The binder covers a surface of strands, loops and short helical stretches, where a tryptophan and several aliphatic side chains lie among histidines, arginines and a glutamate. This surface belongs to an oxidoreductase molybdopterin binding domain-containing protein from Pseudonocardiaceae.

Target sequence: MSSFAGIPTQRTPLSEDQVLVTGDINHEWVFRTSHLDAHARDPVNVQYRTTRVREVHQVQGVPLHDVLGRVGLRTSEGSKMDELSFVVVASSTDGYRVLLSWAEVDPEFGACSALLATRYNGRLLTRPTLVTPRDGRASRYVRDVARLEITRFGVGRS

Starting minibinder, 94 residues: SERRRALLRALADGLEELGIDDPFTQFDVANAGDVERMSPSDRRSLARVYRSIGRQYDEPVREAMERVAEALEAGATREAVRRAVEELNRLLAR

Predicted starting complex, target first:
Amino acid sequence: MSSFAGIPTQRTPLSEDQVLVTGDINHEWVFRTSHLDAHARDPVNVQYRTTRVREVHQVQGVPLHDVLGRVGLRTSEGSKMDELSFVVVASSTDGYRVLLSWAEVDPEFGACSALLATRYNGRLLTRPTLVTPRDGRASRYVRDVARLEITRFGVGRS
Amino acid sequence: SERRRALLRALADGLEELGIDDPFTQFDVANAGDVERMSPSDRRSLARVYRSIGRQYDEPVREAMERVAEALEAGATREAVRRAVEELNRLLAR
Repeated sequence: MSSFAGIPTQRTPLSEDQVLVTGDINHEWVFRTSHLDAHARDPVNVQYRTTRVREVHQVQGVPLHDVLGRVGLRTSEGSKMDELSFVVVASSTDGYRVLLSWAEVDPEFGACSALLATRYNGRLLTRPTLVTPRDGRASRYVRDVARLEITRFGVGRS
Repeated sequence: SERRRALLRALADGLEELGIDDPFTQFDVANAGDVERMSPSDRRSLARVYRSIGRQYDEPVREAMERVAEALEAGATREAVRRAVEELNRLLAR
């Protein structure tokens, strides 16, 4: 009796507010946006240009490096600075996605200051928005993030 | 693997029902077996969650989930629980 009779084995889909953290990491993770919001820092203003106007918004969230700090990159033994071969891929439910180098996220290297925003203009988001406050345009903002995938590019591939 | 991701989703739901909403605490439980902040009552409840999820799997995964549940109920050391969780996660990666 190795399986429960009459119940099909199915993948459990992400709930509408869940985010999956996966990839070439030691520790995968699933969290809800509303629960991450308890760790959100004080609001910050972000601004960016569109074709005709400058937009200003207030965002609250958790620094991306704090969200990703425990996952443990699956580095190669003996490779010098192997963490620099990693990228973070943030993917929206609608298929839009953006890449950040690990170095941009890691405060020891970059000044990216990327946030995983849980509140946008005071409103709790169903799924977080990736926000890049130092960008002059919003092209790297990713709404409705469902997946953060951390990918290592292989030795010799660079 | 998809089986491991399914476990993570089911554990997140189960921990939430126990009132454990903090995502970093959920991470530490699921990946490191860090149950040091859990009361004996919470550990017994988590053991029931592992057993419930385990009924949906065949051996050797079901037995590995039972090993985690047994360690939780026995009040085993953090290291013993961690070792059981790591073995389960290794089997799910296959």

All structures and effects on binding come from a computer model of the interface, not from measurement. Each candidate mutates the running best, initially the starting binder.

## Candidate 1

What does Glu16Asp + Gln26Thr do? It ranks far worse than the start, with no reliable placement on the target. In binder helix 1, Glu16 originally forms a salt bridge with target Arg32 and rests against His35, while Gln26 in helix 2 grazes target Val30. Both side chains get shorter, and their effects cannot be separated.

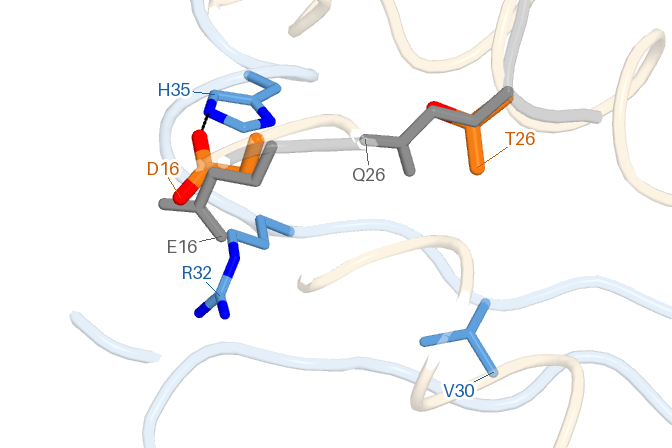
Glu16Asp + Gln26Thr, with old side chains gray, new ones orange, and target Val30, Arg32 and His35 blue. Throughout, dashed lines are the polar contacts of just the one model drawn; the text follows the consensus of the predictions, so the two can differ.

## Candidate 2

How does Ala12Ser + Pro23His + Phe24Thr fare? The predicted loss is large, and the binder's position becomes uncertain. Its Ala12 has no steady contact, but Pro23 and Phe24 begin helix 2 against target Trp29, Leu36 and His39. More polar replacements plausibly suit this largely hydrophobic patch poorly.

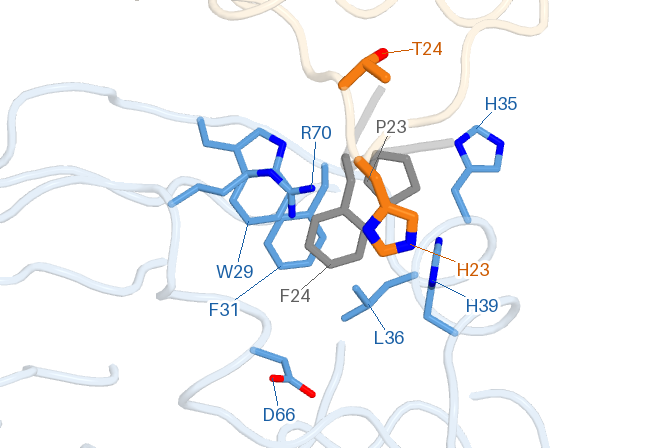
Pro23His + Phe24Thr laid onto the earlier pose, with target Trp29, Phe31, His35, Leu36, His39, Asp66 and Arg70.

## Candidate 3

What follows from Leu8Tyr + Phe24Val + Phe27Tyr? The candidate scores far below the running best and finds no convincing fit. Beforehand, binder Leu8 lies against target Glu28, and both phenylalanines meet target Trp29 and Arg70. Removing one ring and adding a hydroxyl to the other may spoil that packing, though the bulkier Tyr8 could contribute.

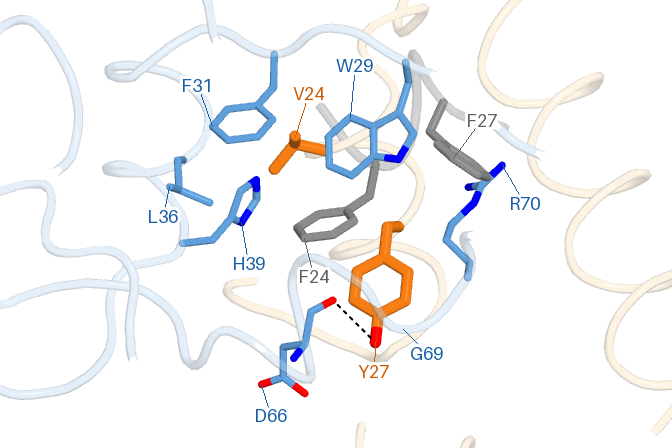
Phe24Val + Phe27Tyr with target Trp29, Phe31, Leu36, His39, Asp66, Gly69 and Arg70.

## Candidate 4

Where does Asp28Glu + Asp58Glu rank? About level with the running best, so it is not kept. Either acid at binder position 28, in helix 2, pairs with target Arg70, suggesting some freedom in length. Binder loop position 58 has no steady contact either way.

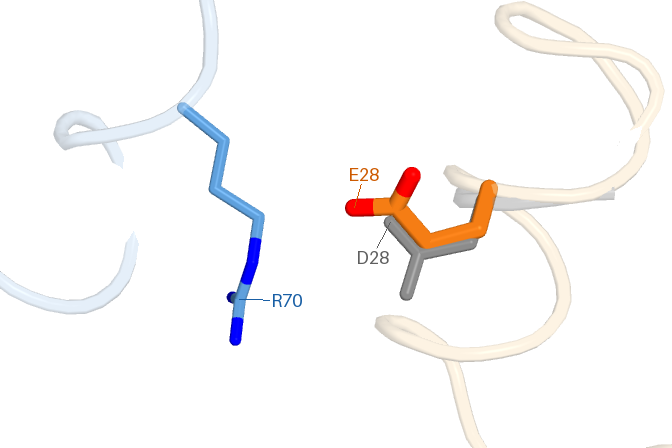
Asp28Glu with target Arg70.

## Candidate 5

What does Pro23Ile do alone? The modelled interaction gets weaker. Isoleucine still meets target Trp29, His35 and Leu36 and adds Phe31, but the His39 contact and the backbone hydrogen bond to Trp29 disappear. Hydrophobicity alone seems insufficient: proline's compact ring may position the start of helix 2.

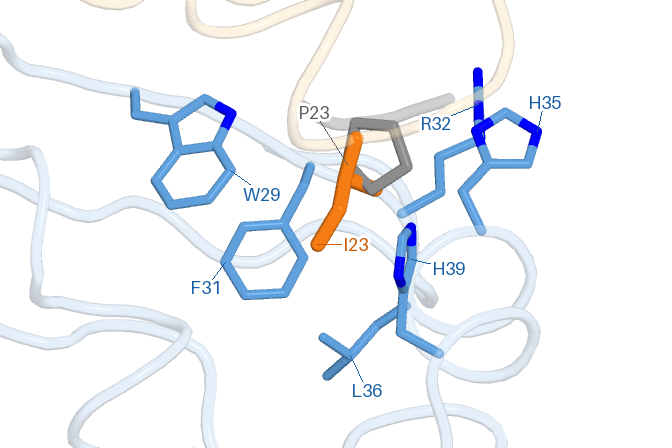
Pro23Ile with target Trp29, Phe31, Arg32, His35, Leu36 and His39.

## Candidate 6

And Pro23Arg + Asp58Asn? This pair ranks far worse, leaving no trustworthy arrangement to inspect. Since binder Asp58 has no steady target contact, the likelier cause is a long, charged arginine where proline nestles against target Trp29 and Leu36.

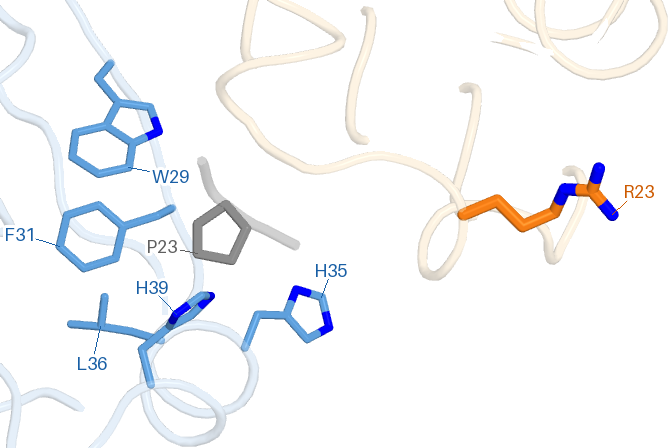
Pro23Arg laid onto the earlier pose, with target Trp29, Phe31, His35, Leu36 and His39.

## Candidate 7

How does Arg9Val compare? It brings a large predicted gain and becomes the running best. In helix 1, the arginine lies against target Val30, whereas valine settles against target Thr12. A compact, branched, nonpolar side chain probably fits here without the cost of partly burying a charge.

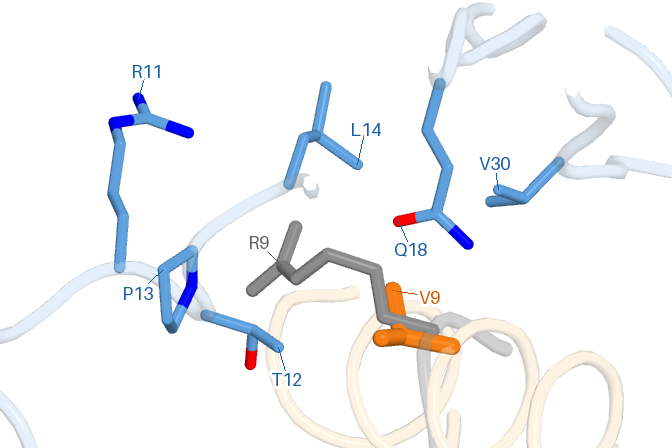
Arg9Val with target Arg11, Thr12, Pro13, Leu14, Gln18 and Val30.

## Candidate 8

What happens with Ser1Lys + Glu2Asn? It scores below the running best. At the binder's tip, position 1 loses a faint touch on target Glu28, and position 2 trades packing against target Arg11 for a brush with Thr12. Binder Val9 also loses its Thr12 contact. A more positive tip may be unwelcome near the target's arginine.

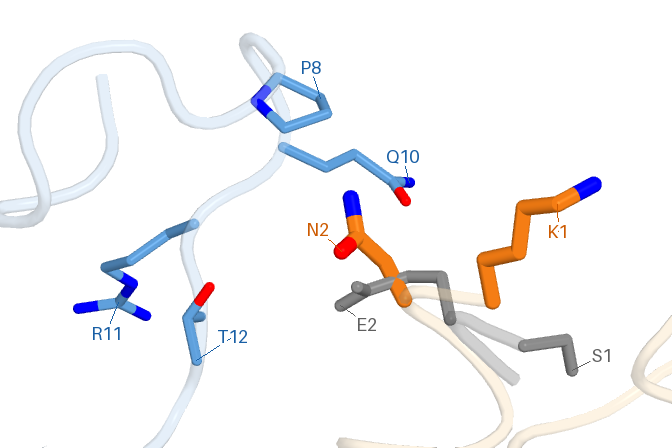
Ser1Lys + Glu2Asn with target Pro8, Gln10, Arg11 and Thr12.

## Candidate 9

What comes of Val9Ala + Asn31Leu? The modelled interaction gets much weaker, and the binder shifts. Alanine only skims target Leu14, Gln18 and Val30, giving up valine's packing against Thr12. In helix 2, Leu31 meets target Trp29 but cannot reproduce asparagine's hydrogen bond to His27. Either loss could matter.

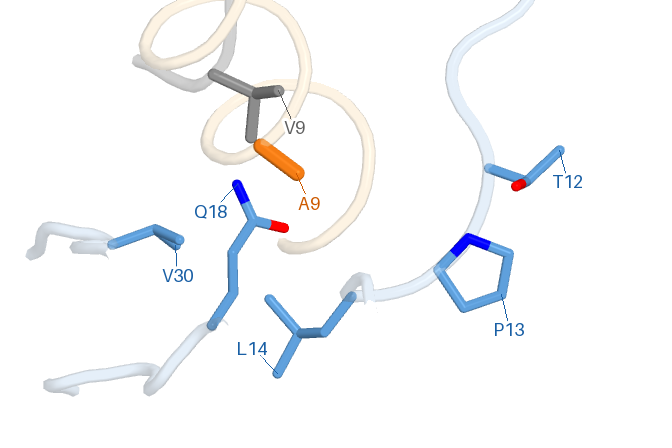
Val9Ala with target Thr12, Pro13, Leu14, Gln18 and Val30.

## Candidate 10

How does Ala6Phe + Glu16Trp + Asp22Asn score? Far below the running best. Binder Phe6 reaches target Pro8 and Thr12, perhaps crowding binder Val9, which loses its Thr12 contact. The new tryptophan hydrogen-bonds to target His35 but forfeits the Arg32 salt bridge, while binder loop residue Asn22 preserves the hydrogen bond to target His39.

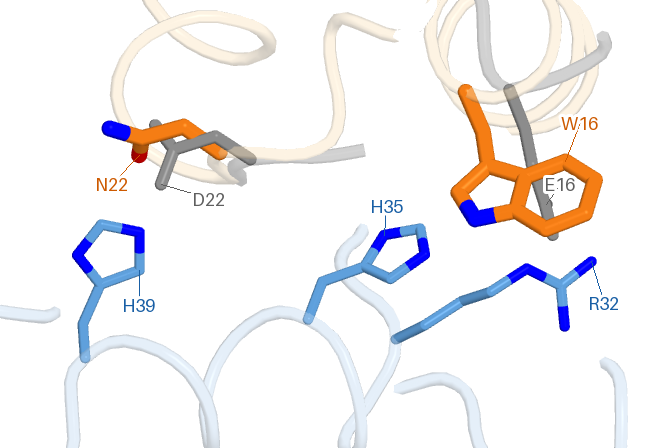
Glu16Trp + Asp22Asn with target Arg32, His35 and His39.

## Candidate 11

What about Glu16Ile? The ranking is essentially unchanged, and the running best stays. Isoleucine keeps the contact with target His35 but loses the packing and salt bridge with Arg32. That bridge appears dispensable, perhaps because binder Asp13 also pairs with this arginine.

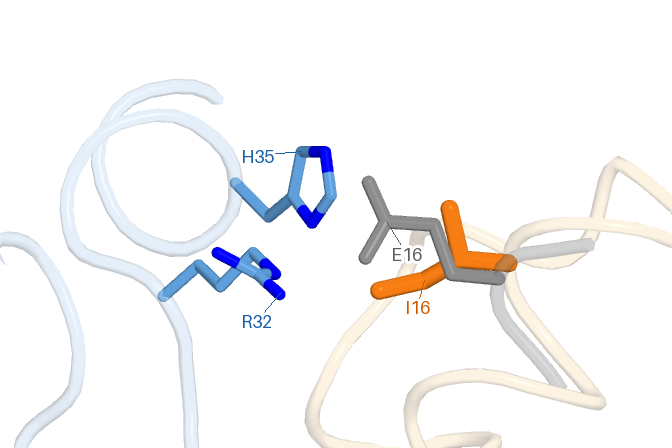
Glu16Ile with target Arg32 and His35.

## Candidate 12

Where does Phe24Arg + Gln26Gly + Phe27Leu land? It ranks far worse, with no dependable binding geometry. Helix 2 gives up both rings that meet target Trp29, along with the glutamine grazing target Val30. Lost aromatic packing is a plausible cause, and glycine may also loosen the helix.

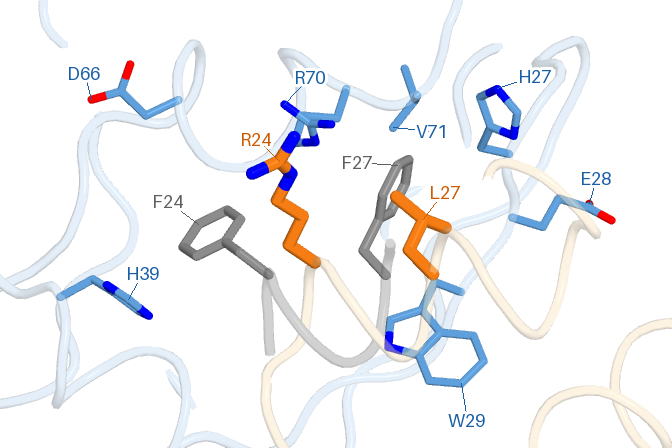
Phe24Arg + Phe27Leu with target His27, Glu28, Trp29, His39, Asp66, Arg70 and Val71.

## Candidate 13

What does Glu16Asp + Ala32Gly do? It scores above the running best, and both mutations are carried forward. Aspartate retains the salt bridge to target Arg32 without glutamate's packing against Arg32 and His35. Binder loop position 32 has no steady contact before or after. Elsewhere, binder Glu2 gains a backbone hydrogen bond to target Thr12, while binder Asp28 loses its bridge to target Arg70. These mixed changes do not clearly explain the result.

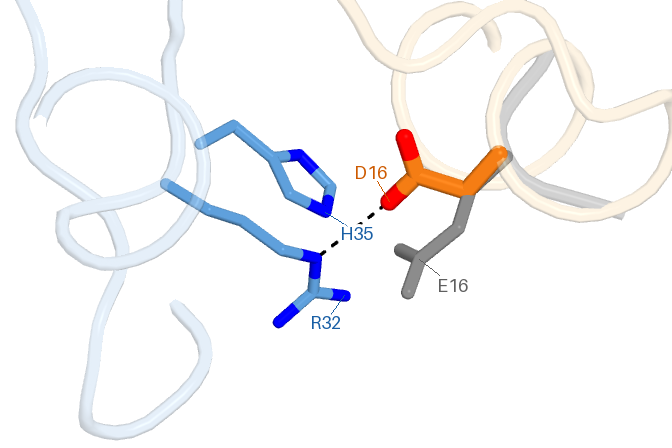
Glu16Asp with target Arg32 and His35.

## Candidate 14

How does Gln26Thr + Ala30Ser fare? The result is a predicted loss. In helix 2, Thr26 grazes target Val30 as glutamine does, and Ser30 newly brushes target Glu28. Despite gains elsewhere, binder Asp21 loses its backbone hydrogen bond to target His35, and binder Phe24 leaves target Leu36. Gln26Thr also appears in candidate 1, so threonine's low helix preference is a suspect, though never isolated.

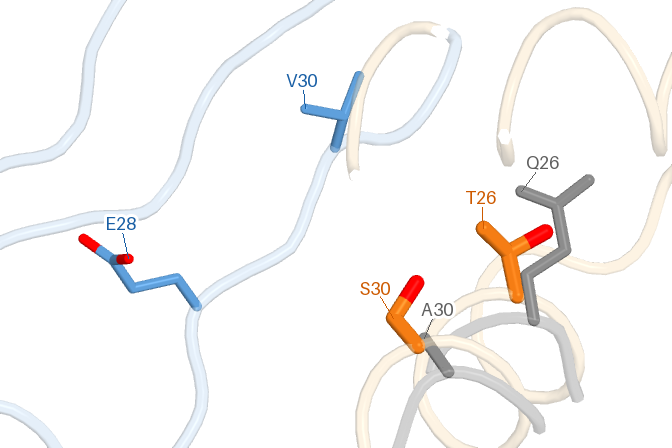
Gln26Thr + Ala30Ser with target Glu28 and Val30.

## Candidate 15

What follows from Val9Glu + Asp13Glu + Ala30Ser? The modelled interaction weakens sharply, and the binder moves. Its position 9 exchanges target Thr12 and Val30 for Leu14, while position 13 loses a hydrogen bond to target Gln18 and a salt bridge to Arg32. Binder Ser30 makes no steady contact. Charge at 9 or extra length at 13 may unseat helix 1.

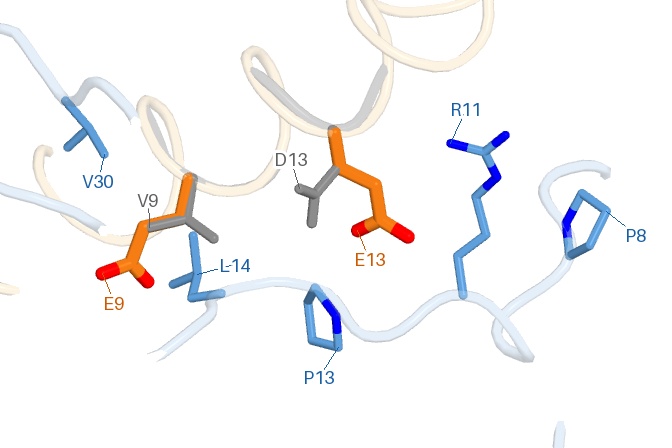
Val9Glu + Asp13Glu, the old binder laid onto the new pose, with target Pro8, Arg11, Pro13, Leu14 and Val30.

## Candidate 16

And Arg3Trp + Phe27Ser? The predicted loss is large. In helix 1, tryptophan lies along target Gly6, Ile7 and Pro8, whereas arginine only skims Met1. Serine keeps contact with target Trp29 but loses His27 and Arg70. The added packing apparently cannot make up for the missing ring.

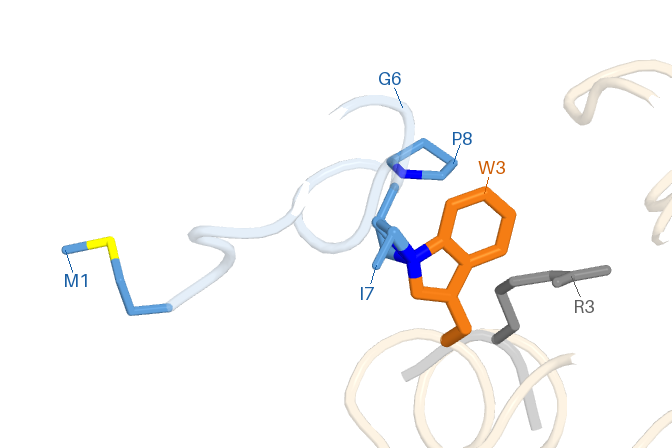
Arg3Trp with target Met1, Gly6, Ile7 and Pro8.

## Candidate 17

Where does Leu7Phe + Arg55Ala + Asp58Met rank? Better than the running best, which it replaces. These positions, in helix 1, helix 3 and a loop respectively, make no steady target contact before or after. Yet binder Ala12 now meets target Val30, binder Asp28 regains its bridge to target Arg70, and binder Asn31 hydrogen-bonds to the backbone of target Glu28. The effect is presumably indirect and cannot be assigned to one mutation.

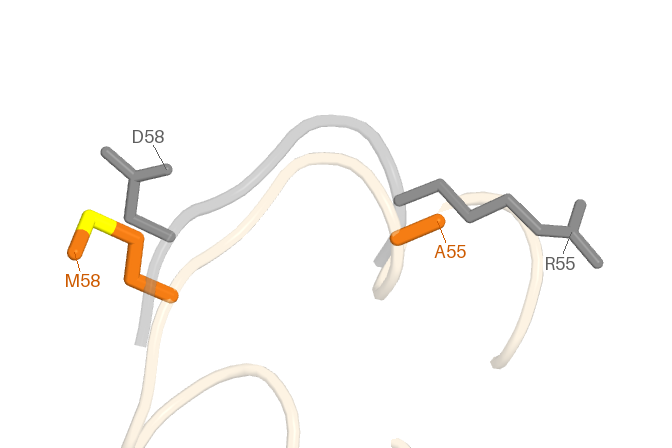
Arg55Ala + Asp58Met, with no target residue close enough to draw.

## What this target wants

Candidate 17 is the overall best and ranks far better than the start. It carries Leu7Phe + Arg9Val + Glu16Asp + Ala32Gly + Arg55Ala + Asp58Met.

Final sequence: SERRRAFLVALADGLDELGIDDPFTQFDVANGGDVERMSPSDRRSLARVYRSIGAQYMEPVREAMERVAEALEAGATREAVRRAVEELNRLLAR

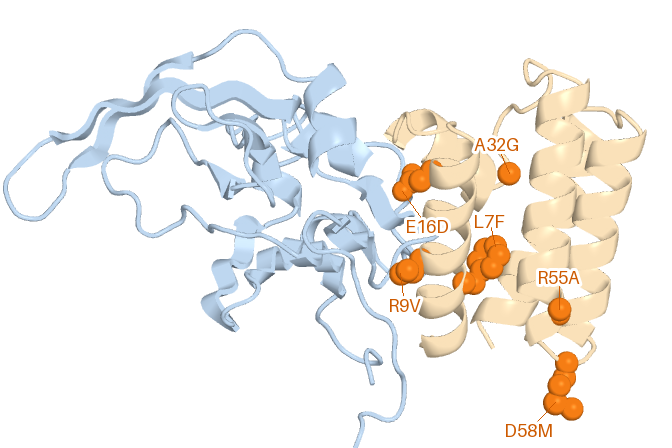
The final complex, target pale blue and binder pale orange, with side chains that differ from the start as orange spheres.

The predictions favor a binder with proline at 23 and phenylalanines at 24 and 27, covering the target's patch around Trp29, Leu36 and His39. In helix 1 they favor compact, nonpolar Val9 against target Thr12, the only predicted gain traced to a single mutation.

Polar contacts surround this packing. Binder Asp13 and Asp16 pair with target Arg32, binder Asp21 and Asp22 hydrogen-bond to target His35 and His39, and binder Asp28 and Asn31 engage target Arg70 and His27. Binder position 16 tolerates isoleucine, and 28 accepts either acid.

The predictions argue against replacing binder Pro23. With less certainty, because the evidence comes mostly from combined mutations, they also disfavor losing either interface phenylalanine, placing a charged or very small residue at 9, lengthening Asp13, or putting threonine at 26.